# Mutating a minibinder against Rho termination factor

The target is bacterial Rho termination factor, possibly a single domain of it.

Target sequence: MAKGHGSSIKDDKLYGDLRDEGMSKEKAARIANAKAAGTIDHDSTPLEDRTRDELYDQAKEIGIEGRSDMTKDELVEAIRNHR

Starting binder: SKKRELLAAILVQSAMLDYYYENIKHIKSRKAKKKYLSKVAKKMKKKLKKRGLKIKKPLSDYVDIFLDVMDKYGGQEDEVMADLIPKVEKLIAQ

Co-folded model of the target and the binder:
């Protein structure tokens, strides 16, 4: 059986350096991959400038409950406070 | 080296992000958030210096970058870090 977990740390050097400073595997992997992803055109619209429909879709993706009853401002608040 | 300075900057940003979610995510005032985060950045800079990792640019610039990015995302750590890293690289390159 091939190992199913050999994906995809895009910046092995940064990952290792972060791990050496005590960062968790999950967090170090997210940061190393975010660096690789962020090299071109990762500059999103501020939350308050997004449409309600875009905010609703984002809230759904991250799992915020009660989102159908939220105003745009409530969606922004909920997304900002969701880890 | 610039790579080690980037590592230090990422560690400062990560410390501020953890502090933000744990302690100040509900605070609305940018001035108040900046006050708390400046203390976090200063403490982290001292810790990193003991490990040979130096922050050479003003901590206020790192805090400003952090808060500008948090206004965009707030709760999405991957997107926050993807925006933070290029901005701190640009600061360091100056």
């Amino acid at each position: 059986m091939a190992k199913g977990h050999g994906s995809s740390i895009k910046d092995d050097k940064l990952y290792g350096d972060l791990r050496d400073e005590g960062m968790s595997k999950e967090k170090a992997a997210r940061i190393a991959n975010a660096k690789a992803a962020g090299t071109i055109d990762h500059d999103s619209t501020p939350l308050e400038d997004r449409t309600r429909d875009e905010l609703y879709d984002q809230a759904k993706e991250i799992g915020i409950e009660g989102r159908s009853d939220m105003t745009k401002d409530e969606l922004v608040e909920a997304i900002r406070n969701h880890r | 080296s610039k790579k080690r300075e980037l590592l230090a900057a990422i560690l400062v940003q990560s410390a501020m992000l953890d502090y933000y979610y744990e302690n100040i995510k509900h605070i609305k005032s940018r001035k108040a958030k900046k006050k708390y985060l400046s203390k976090v950045a200063k403490k982290m800079k001292k810790k990193l210096k003991k490990r040979g990792l130096k922050i050479k640019k003003p901590l206020s610039d790192y805090v400003d970058i952090f808060l500008d990015v948090m206004d965009k995302y707030g709760g999405q750590e991957d997107e926050v870090m993807a925006d933070l890293i290029p901005k701190v690289e640009k600061l360091i390159a100056q």

Every structure and binding effect described here is predicted by computation, not measured.

## L11→Q, S14→T and E89→I

Predicted affinity after L11→Q, S14→T and E89→I stands below that of the parent sequence, which is kept. In the parent's first helix, L11 rests against target L18 and E21, and S14 hydrogen-bonds to target K27. E89, in helix 4, only grazes target K35. The variant cannot be placed reliably on the target. A polar glutamine may suit the leucine's site poorly, but the three effects cannot be separated.

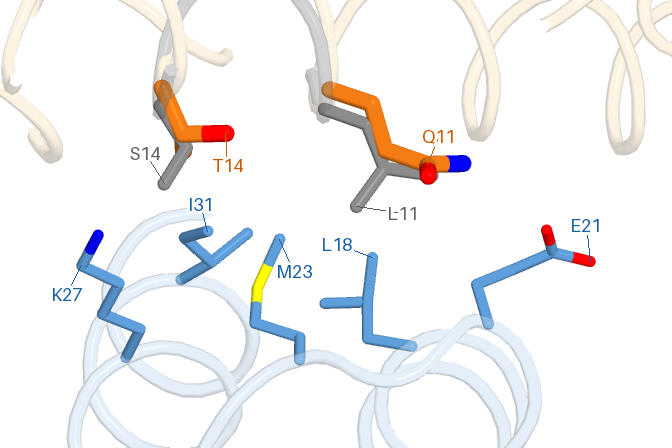
L11→Q and S14→T near target L18, E21 and K27, with old side chains in gray, new ones in orange and target residues in blue. In every panel, a dashed line is a polar contact in that particular model; the text goes by what most predictions agree on, which may be fewer bonds.

## G75→Q

G75→Q is predicted to impair binding and is discarded. Binder G75 sits in the loop between helices 3 and 4, making a backbone-to-backbone hydrogen bond with target I79. With glutamine there, no trustworthy complex emerges. This close approach may need glycine's small size or its unusual backbone freedom.

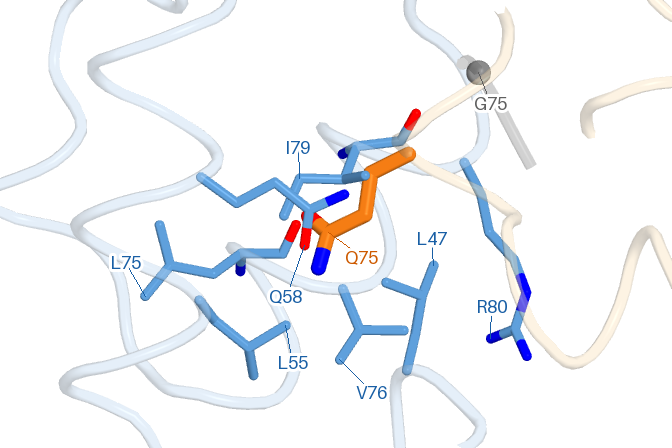
G75→Q, overlaid on the parent's pose, near target L47, I79 and R80.

## L53→E, G74→K and E79→D

With L53→E, G74→K and E79→D introduced, the binder's predicted affinity falls, so the parent sequence stays. All three original residues make only glancing contacts: loop residue L53 with target E21, loop residue G74 with target L47, I79, R80 and H82, and helix 4 residue E79 with target H42. The variant's placement is uncertain. An acid near target E21 or a lysine in place of the loop glycine could be responsible.

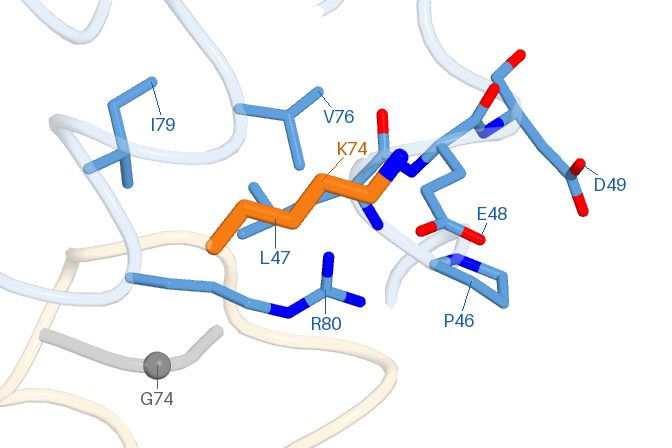
G74→K, overlaid on the parent's pose, near target L47, I79 and R80.

## L7→Y

L7→Y is predicted to be unfavorable against this target and is dropped. Binder L7, in helix 1, nestles against target D17 and L18. The tyrosine variant has no dependable binding pose, which suggests that the site cannot accommodate a large, rigid ring.

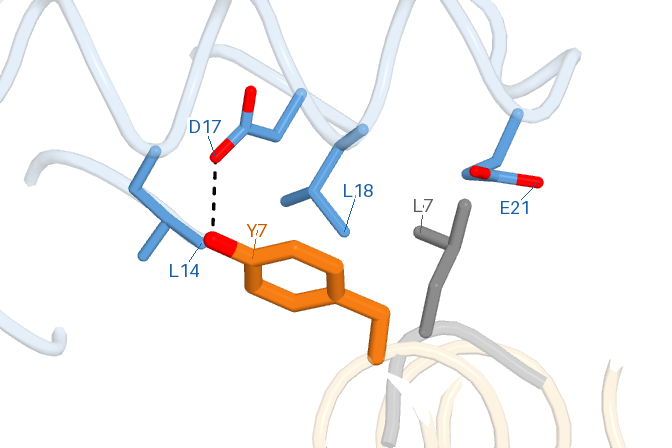
L7→Y beside target L14, D17, L18 and E21.

## A82→F

Computed affinity after A82→F stands about level with that of the parent sequence, which is retained. In helix 4, A82 lies against target A34 and H42. Phenylalanine keeps both contacts and reaches target A37, while binder E89 settles against target K35. There seems to be room for a ring, but the added contact brings no clear benefit.

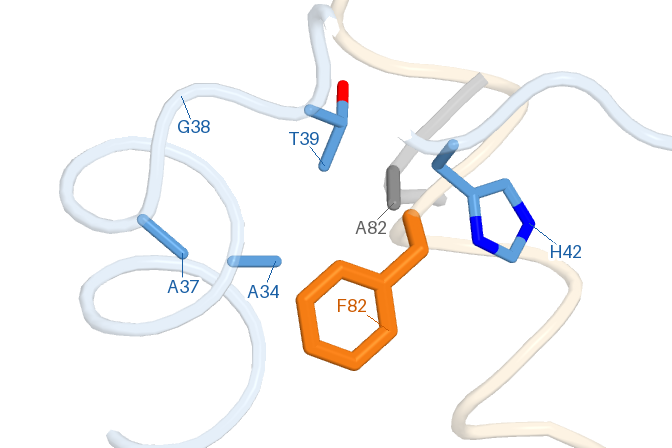
A82→F beside target A34, A37 and H42.

## L6→A

L6→A is expected to make little difference to binding and is not adopted. Binder L6, in helix 1, merely brushes target K35, and alanine has no lasting contact. Elsewhere, binder Y73 loses a hydrogen bond to target S44. Neither interaction appears to contribute much.

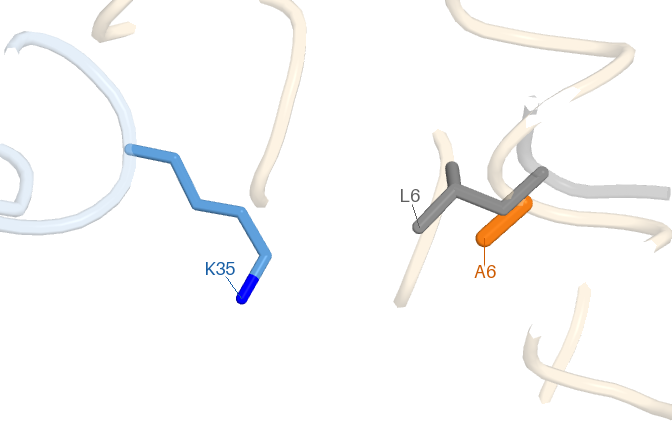
L6→A near target K35.

## H26→E

With H26→E introduced, predicted affinity holds steady, and the parent sequence is unchanged. Binder H26, in the loop after helix 1, leans on target N81, whereas glutamate finds no stable partner. The histidine contact looks dispensable.

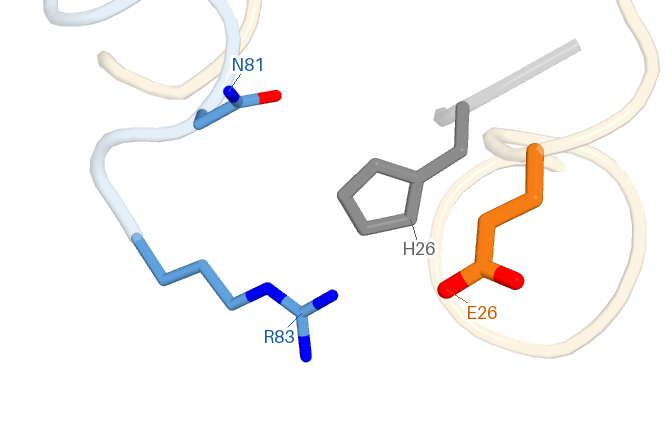
H26→E near target N81 and R83.

## Y73→H, G75→Q and A82→F

The combination of Y73→H, G75→Q and A82→F is predicted to be unfavorable and is set aside. In the parent, Y73 at the end of helix 3 touches and hydrogen-bonds to target S44, G75 bonds to the backbone of target I79, and A82 meets target A34 and H42. No reliable complex is found for the variant. G75→Q has this effect alone and A82→F alone is neutral, so losing the glycine is a sufficient explanation. The effect of Y73→H remains unknown.

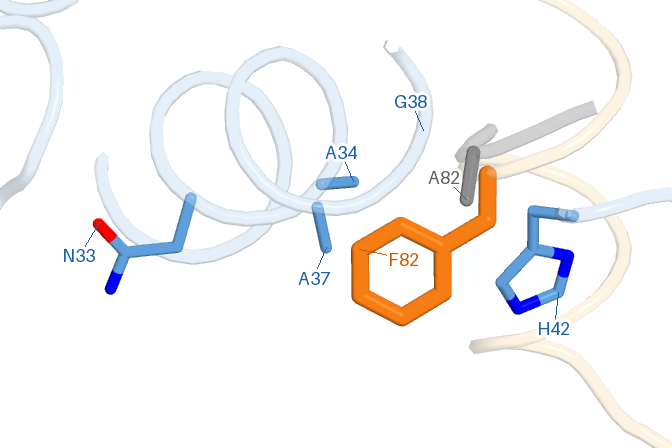
A82→F, overlaid on the parent's pose, near target A34, A37 and H42.

## M81→W

Predicted affinity after M81→W stands above that of the parent sequence, and this variant becomes the new parent. In helix 4, M81 contacts only target I31, but tryptophan spans both I31 and R30. Its broad ring plausibly suits the nonpolar surface formed by an isoleucine and the stem of an arginine.

Other contacts shift too. Binder Y73 meets target P46, G75 gains a backbone hydrogen bond with target R80, and Q76 bonds to target R50. Binder R51 stops pressing against target E21, and Y73 loses a hydrogen bond to target S44.

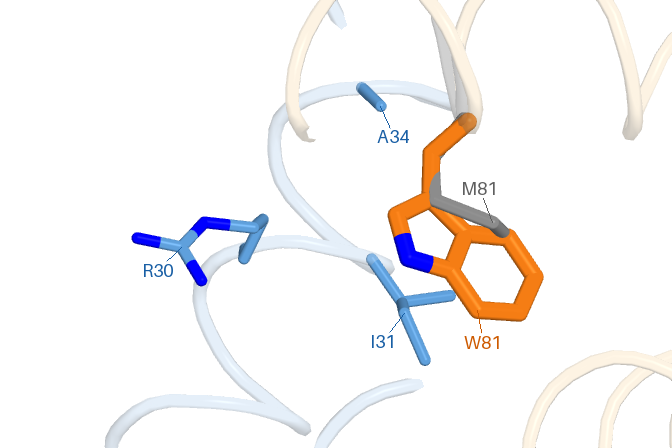
M81→W beside target R30, I31 and A34.

## E79→D

E79→D is predicted to leave binding much as it is, so glutamate stays. In the current parent, binder E79 hydrogen-bonds to target S44, and the shorter aspartate does the same. With charge and partner preserved, side-chain length seems to matter little.

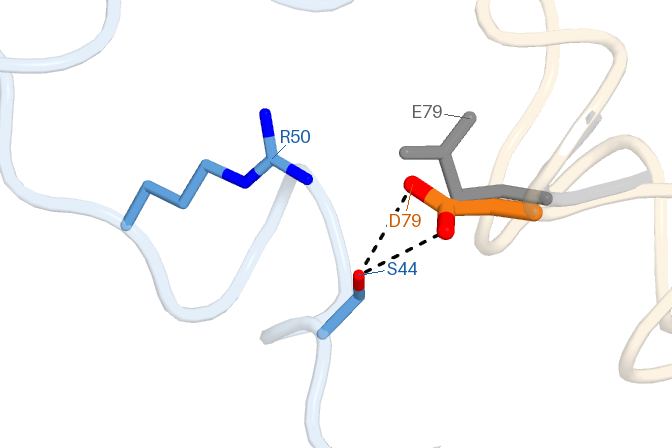
E79→D near target S44 and R50.

## L7→M, D71→Y and G74→A

With L7→M, D71→Y and G74→A introduced, modelled affinity falls, and none is carried forward. Binder M7 keeps target D17 but trades L18 for E21, giving up a hydrophobic partner. Y71, in helix 3, retains the backbone hydrogen bond to target R80, and A74 presses on that arginine where glycine only grazed it. The three contacts that binder Y73, G75 and Q76 gained with M81→W disappear. Either a disturbed loop or poorer helix 1 packing could explain the decline.

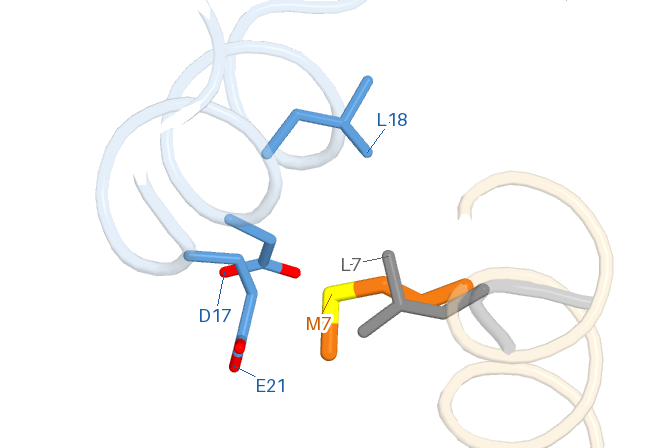
L7→M beside target D17, L18 and E21.

## S14→N, K25→R and D78→N

Together, S14→N, K25→R and D78→N have no clear predicted effect, and the parent sequence stands. Binder N14 preserves the hydrogen bond to target K27 and also touches M23. In the loop, R25 contacts and hydrogen-bonds to target N81, which lysine scarcely reached in this parent. In helix 4, N78 replaces a salt bridge to target R30 with a hydrogen bond, while binder E77 gains a salt bridge to target K27. Gains and losses may cancel.

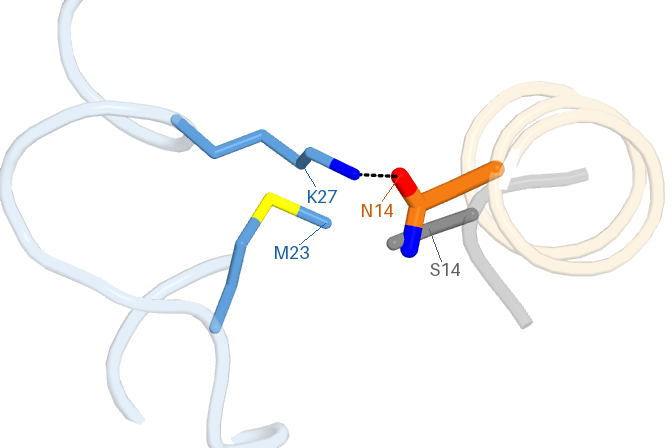
S14→N beside target M23 and K27.

## E77→D, E79→K and I85→L

Expected affinity after E77→D, E79→K and I85→L stands about level with that of the parent sequence, so these helix 4 mutations are left behind. Binder D77 keeps the salt bridge to target R30, and L85 covers target I31, A34 and K35 just as isoleucine does. K79 exchanges the hydrogen bond to target S44 for a salt bridge with target E61. Among other shifts, binder D71 gains a salt bridge to target R80 and binder D18 loses one to target R83. Two conservative replacements and a change of partner are consistent with the even result.

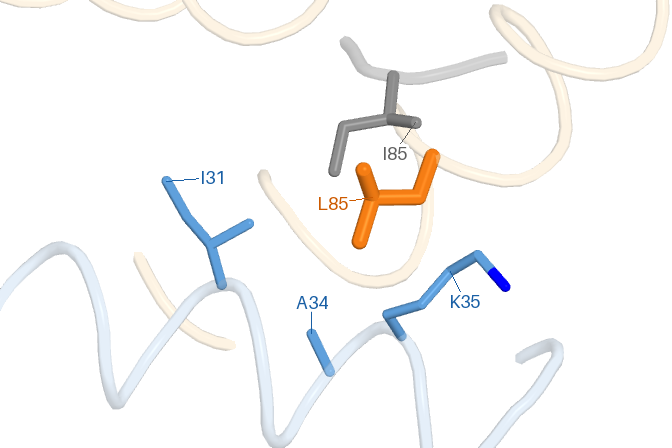
I85→L beside target I31, A34 and K35.

## L7→I, Y21→F and P86→E

The set L7→I, Y21→F and P86→E is predicted to improve binding, and all three enter the parent sequence. In helix 1, I7 keeps target D17 and L18, and F21 still lies against target R83. In helix 4, P86 has no steady partner, whereas glutamate touches and hydrogen-bonds to target T39. Removing proline may also steady that helix, though no single mutation can be credited.

Binder I10 additionally reaches target L18, and binder K3 approaches target K13 despite their like charges. Binder L6 loses contact with target K35, and binder K72 with target P46 and L47.

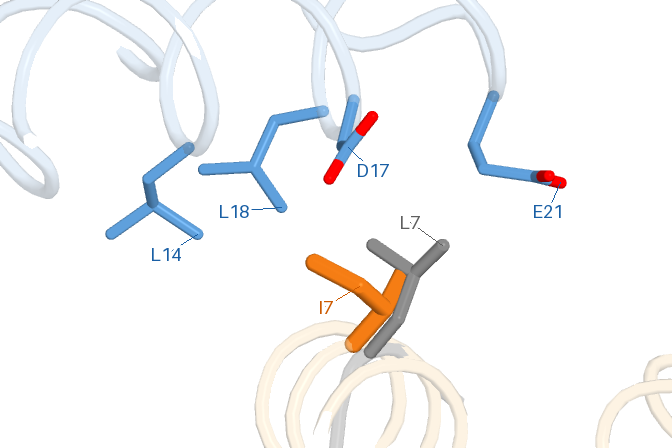
L7→I beside target L14, D17, L18 and E21.

## S14→Y

With S14→Y introduced, predicted affinity falls, and serine is retained. Tyrosine lies against target M23 and K27 but loses the hydrogen bond to K27. Binder D18 also loses its salt bridge to that lysine, although binder E77 gains one. Binder I7 parts from target L18, and binder Y73 from target H42. The ring seems to displace useful interactions, unlike the smaller asparagine, which kept the hydrogen bond.

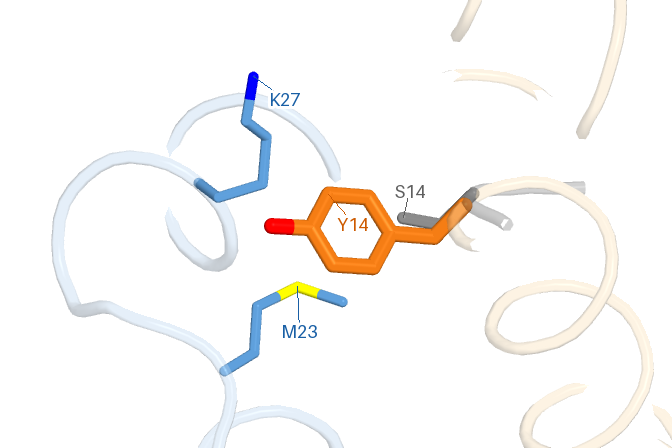
S14→Y beside target M23 and K27.

## Q76→L

Q76→L is predicted to be strongly favorable and joins the parent sequence. In the loop before helix 4, glutamine hydrogen-bonds to target Q58 and touches I79. Leucine gives up that bond and fits among target L47, Q58, I62 and I79. Three of these are aliphatic, so the gain likely comes from filling a hydrophobic pocket with a matching side chain.

Binder K25 and H26 also engage target N81, and binder M70 gains a backbone hydrogen bond to target R80. The gain comes despite lost links from binder D71, K72 and Y73 to target L47, R50 and H42, respectively.

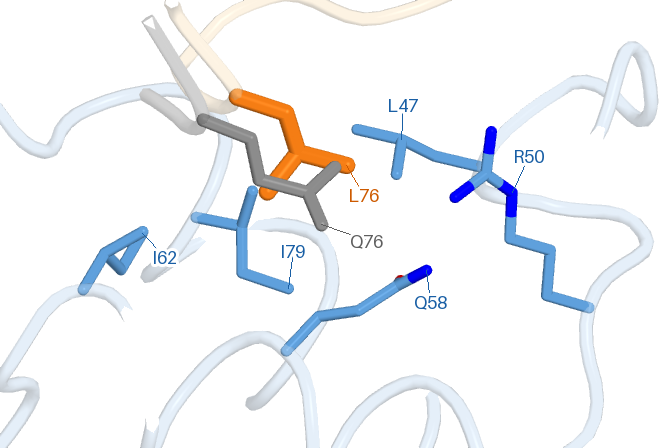
Q76→L among target L47, Q58, I62 and I79.

## E77→K

Computed affinity after E77→K stands far below that of the parent sequence, which is kept. Binder E77 rests against target R30 and now forms a salt bridge with target R83. Lysine holds neither contact, and hydrogen bonds from binder M70 and D71 to target R80, and from K72 to target S44, vanish as well. A positive charge is presumably repelled by the arginines, which fits the earlier tolerance of aspartate here.

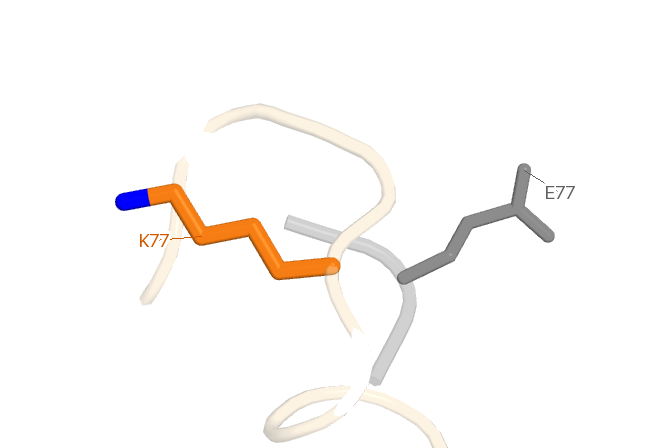
E77→K, with the parent overlaid on the variant's pose and no target residue close enough to draw.

## K54→F, D71→E and E79→Y

The set K54→F, D71→E and E79→Y is expected to impair binding severely and is discarded. Binder loop position 54 has no steady target contact before or after. E71 keeps the backbone bond to target R80 but brings its negative charge close to target E48. Y79 loses the glutamate's contact with target H42 and its salt bridge to R50. Binder M70 loses its bond to target R80, and K72 its links to target S44 and P46. Repulsion and the missing salt bridge may both contribute, though an earlier parent tolerated lysine at 79.

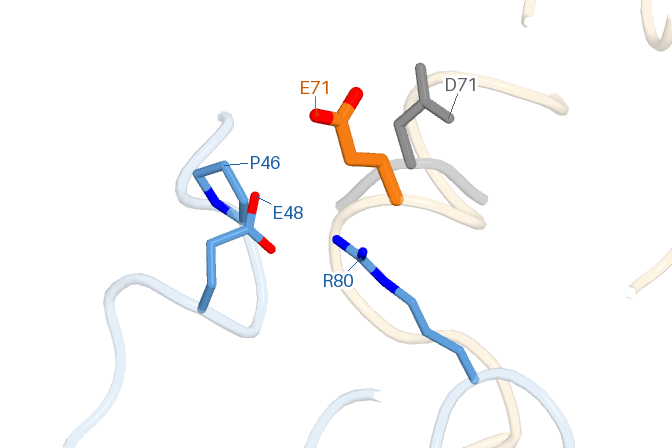
D71→E near target P46, E48 and R80.

## I7→T, L11→M and L17→V

With I7→T, L11→M and L17→V introduced in helix 1, predicted affinity falls, and the parent sequence stays. Binder T7 keeps target D17 but loses L18, while M11 reaches L18 in addition to E21. V17, like leucine, only skims target R83. Binder R51 rearranges around target D20 and E21, E79 loses contact with target H42, and E86 no longer rests against target T39. A small, polar residue at 7 is a plausible cause, but is not tested alone.

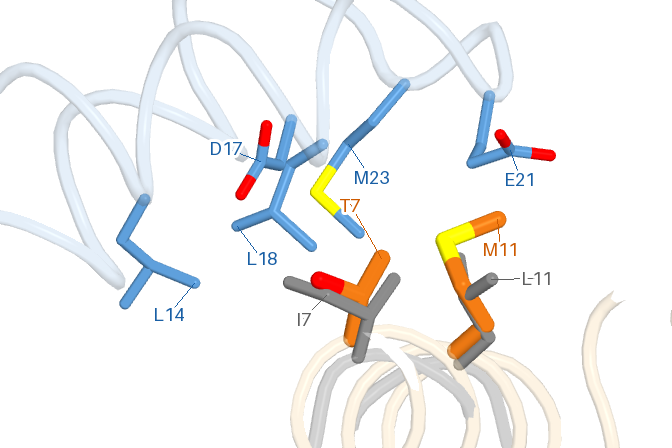
I7→T and L11→M beside target D17, L18 and E21.

## The resulting design

The best design carries L7→I, Y21→F, Q76→L, M81→W and P86→E. It is predicted to bind far better than the starting binder, with a confidently modelled interface.

Final sequence: SKKRELIAAILVQSAMLDYYFENIKHIKSRKAKKKYLSKVAKKMKKKLKKRGLKIKKPLSDYVDIFLDVMDKYGGLEDEVWADLIEKVEKLIAQ

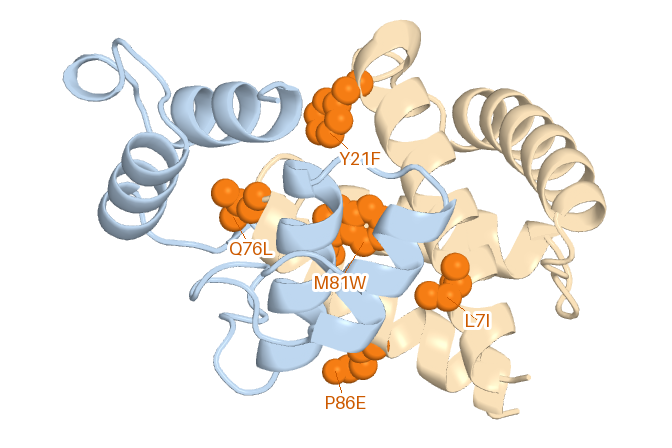
The final complex, with the target in pale blue, the binder in pale orange and side chains that differ from the start as orange spheres.

## What this target wants from a binder

The predictions favor well-matched hydrophobic side chains, most clearly leucine at binder position 76, among target L47, I62 and I79, and tryptophan at 81, across target R30 and I31. Position 7 appears to suit isoleucine or leucine against target L18, and either serves at 85 against target I31, A34 and K35. Binder I10 adds to the nonpolar contact.

Around these, the predictions favor acids facing the target's basic residues, above all at binder position 77 near target R30 and R83. Binder D18, D78 and E79 also form salt bridges in the final model, although 78 and 79 can change in some combinations. Position 14 seems to prefer a small hydrogen-bonding partner for target K27. Glycine is favored at 75, beside a stretch of binder residues 70 to 72 that grips the target largely through backbone hydrogen bonds. F21 and E86 belong to a favorable combination, but their separate worth is unknown.

The predictions argue against lysine at binder position 77, glutamine at 75 and tyrosine at 7 or 14. Replacing G74 and lengthening the acid at 71 are suspect, though tested only in combinations. The changes tried at 6, 26 and 82 make little predicted difference, so an extra contact is not in itself a reason to expect tighter binding.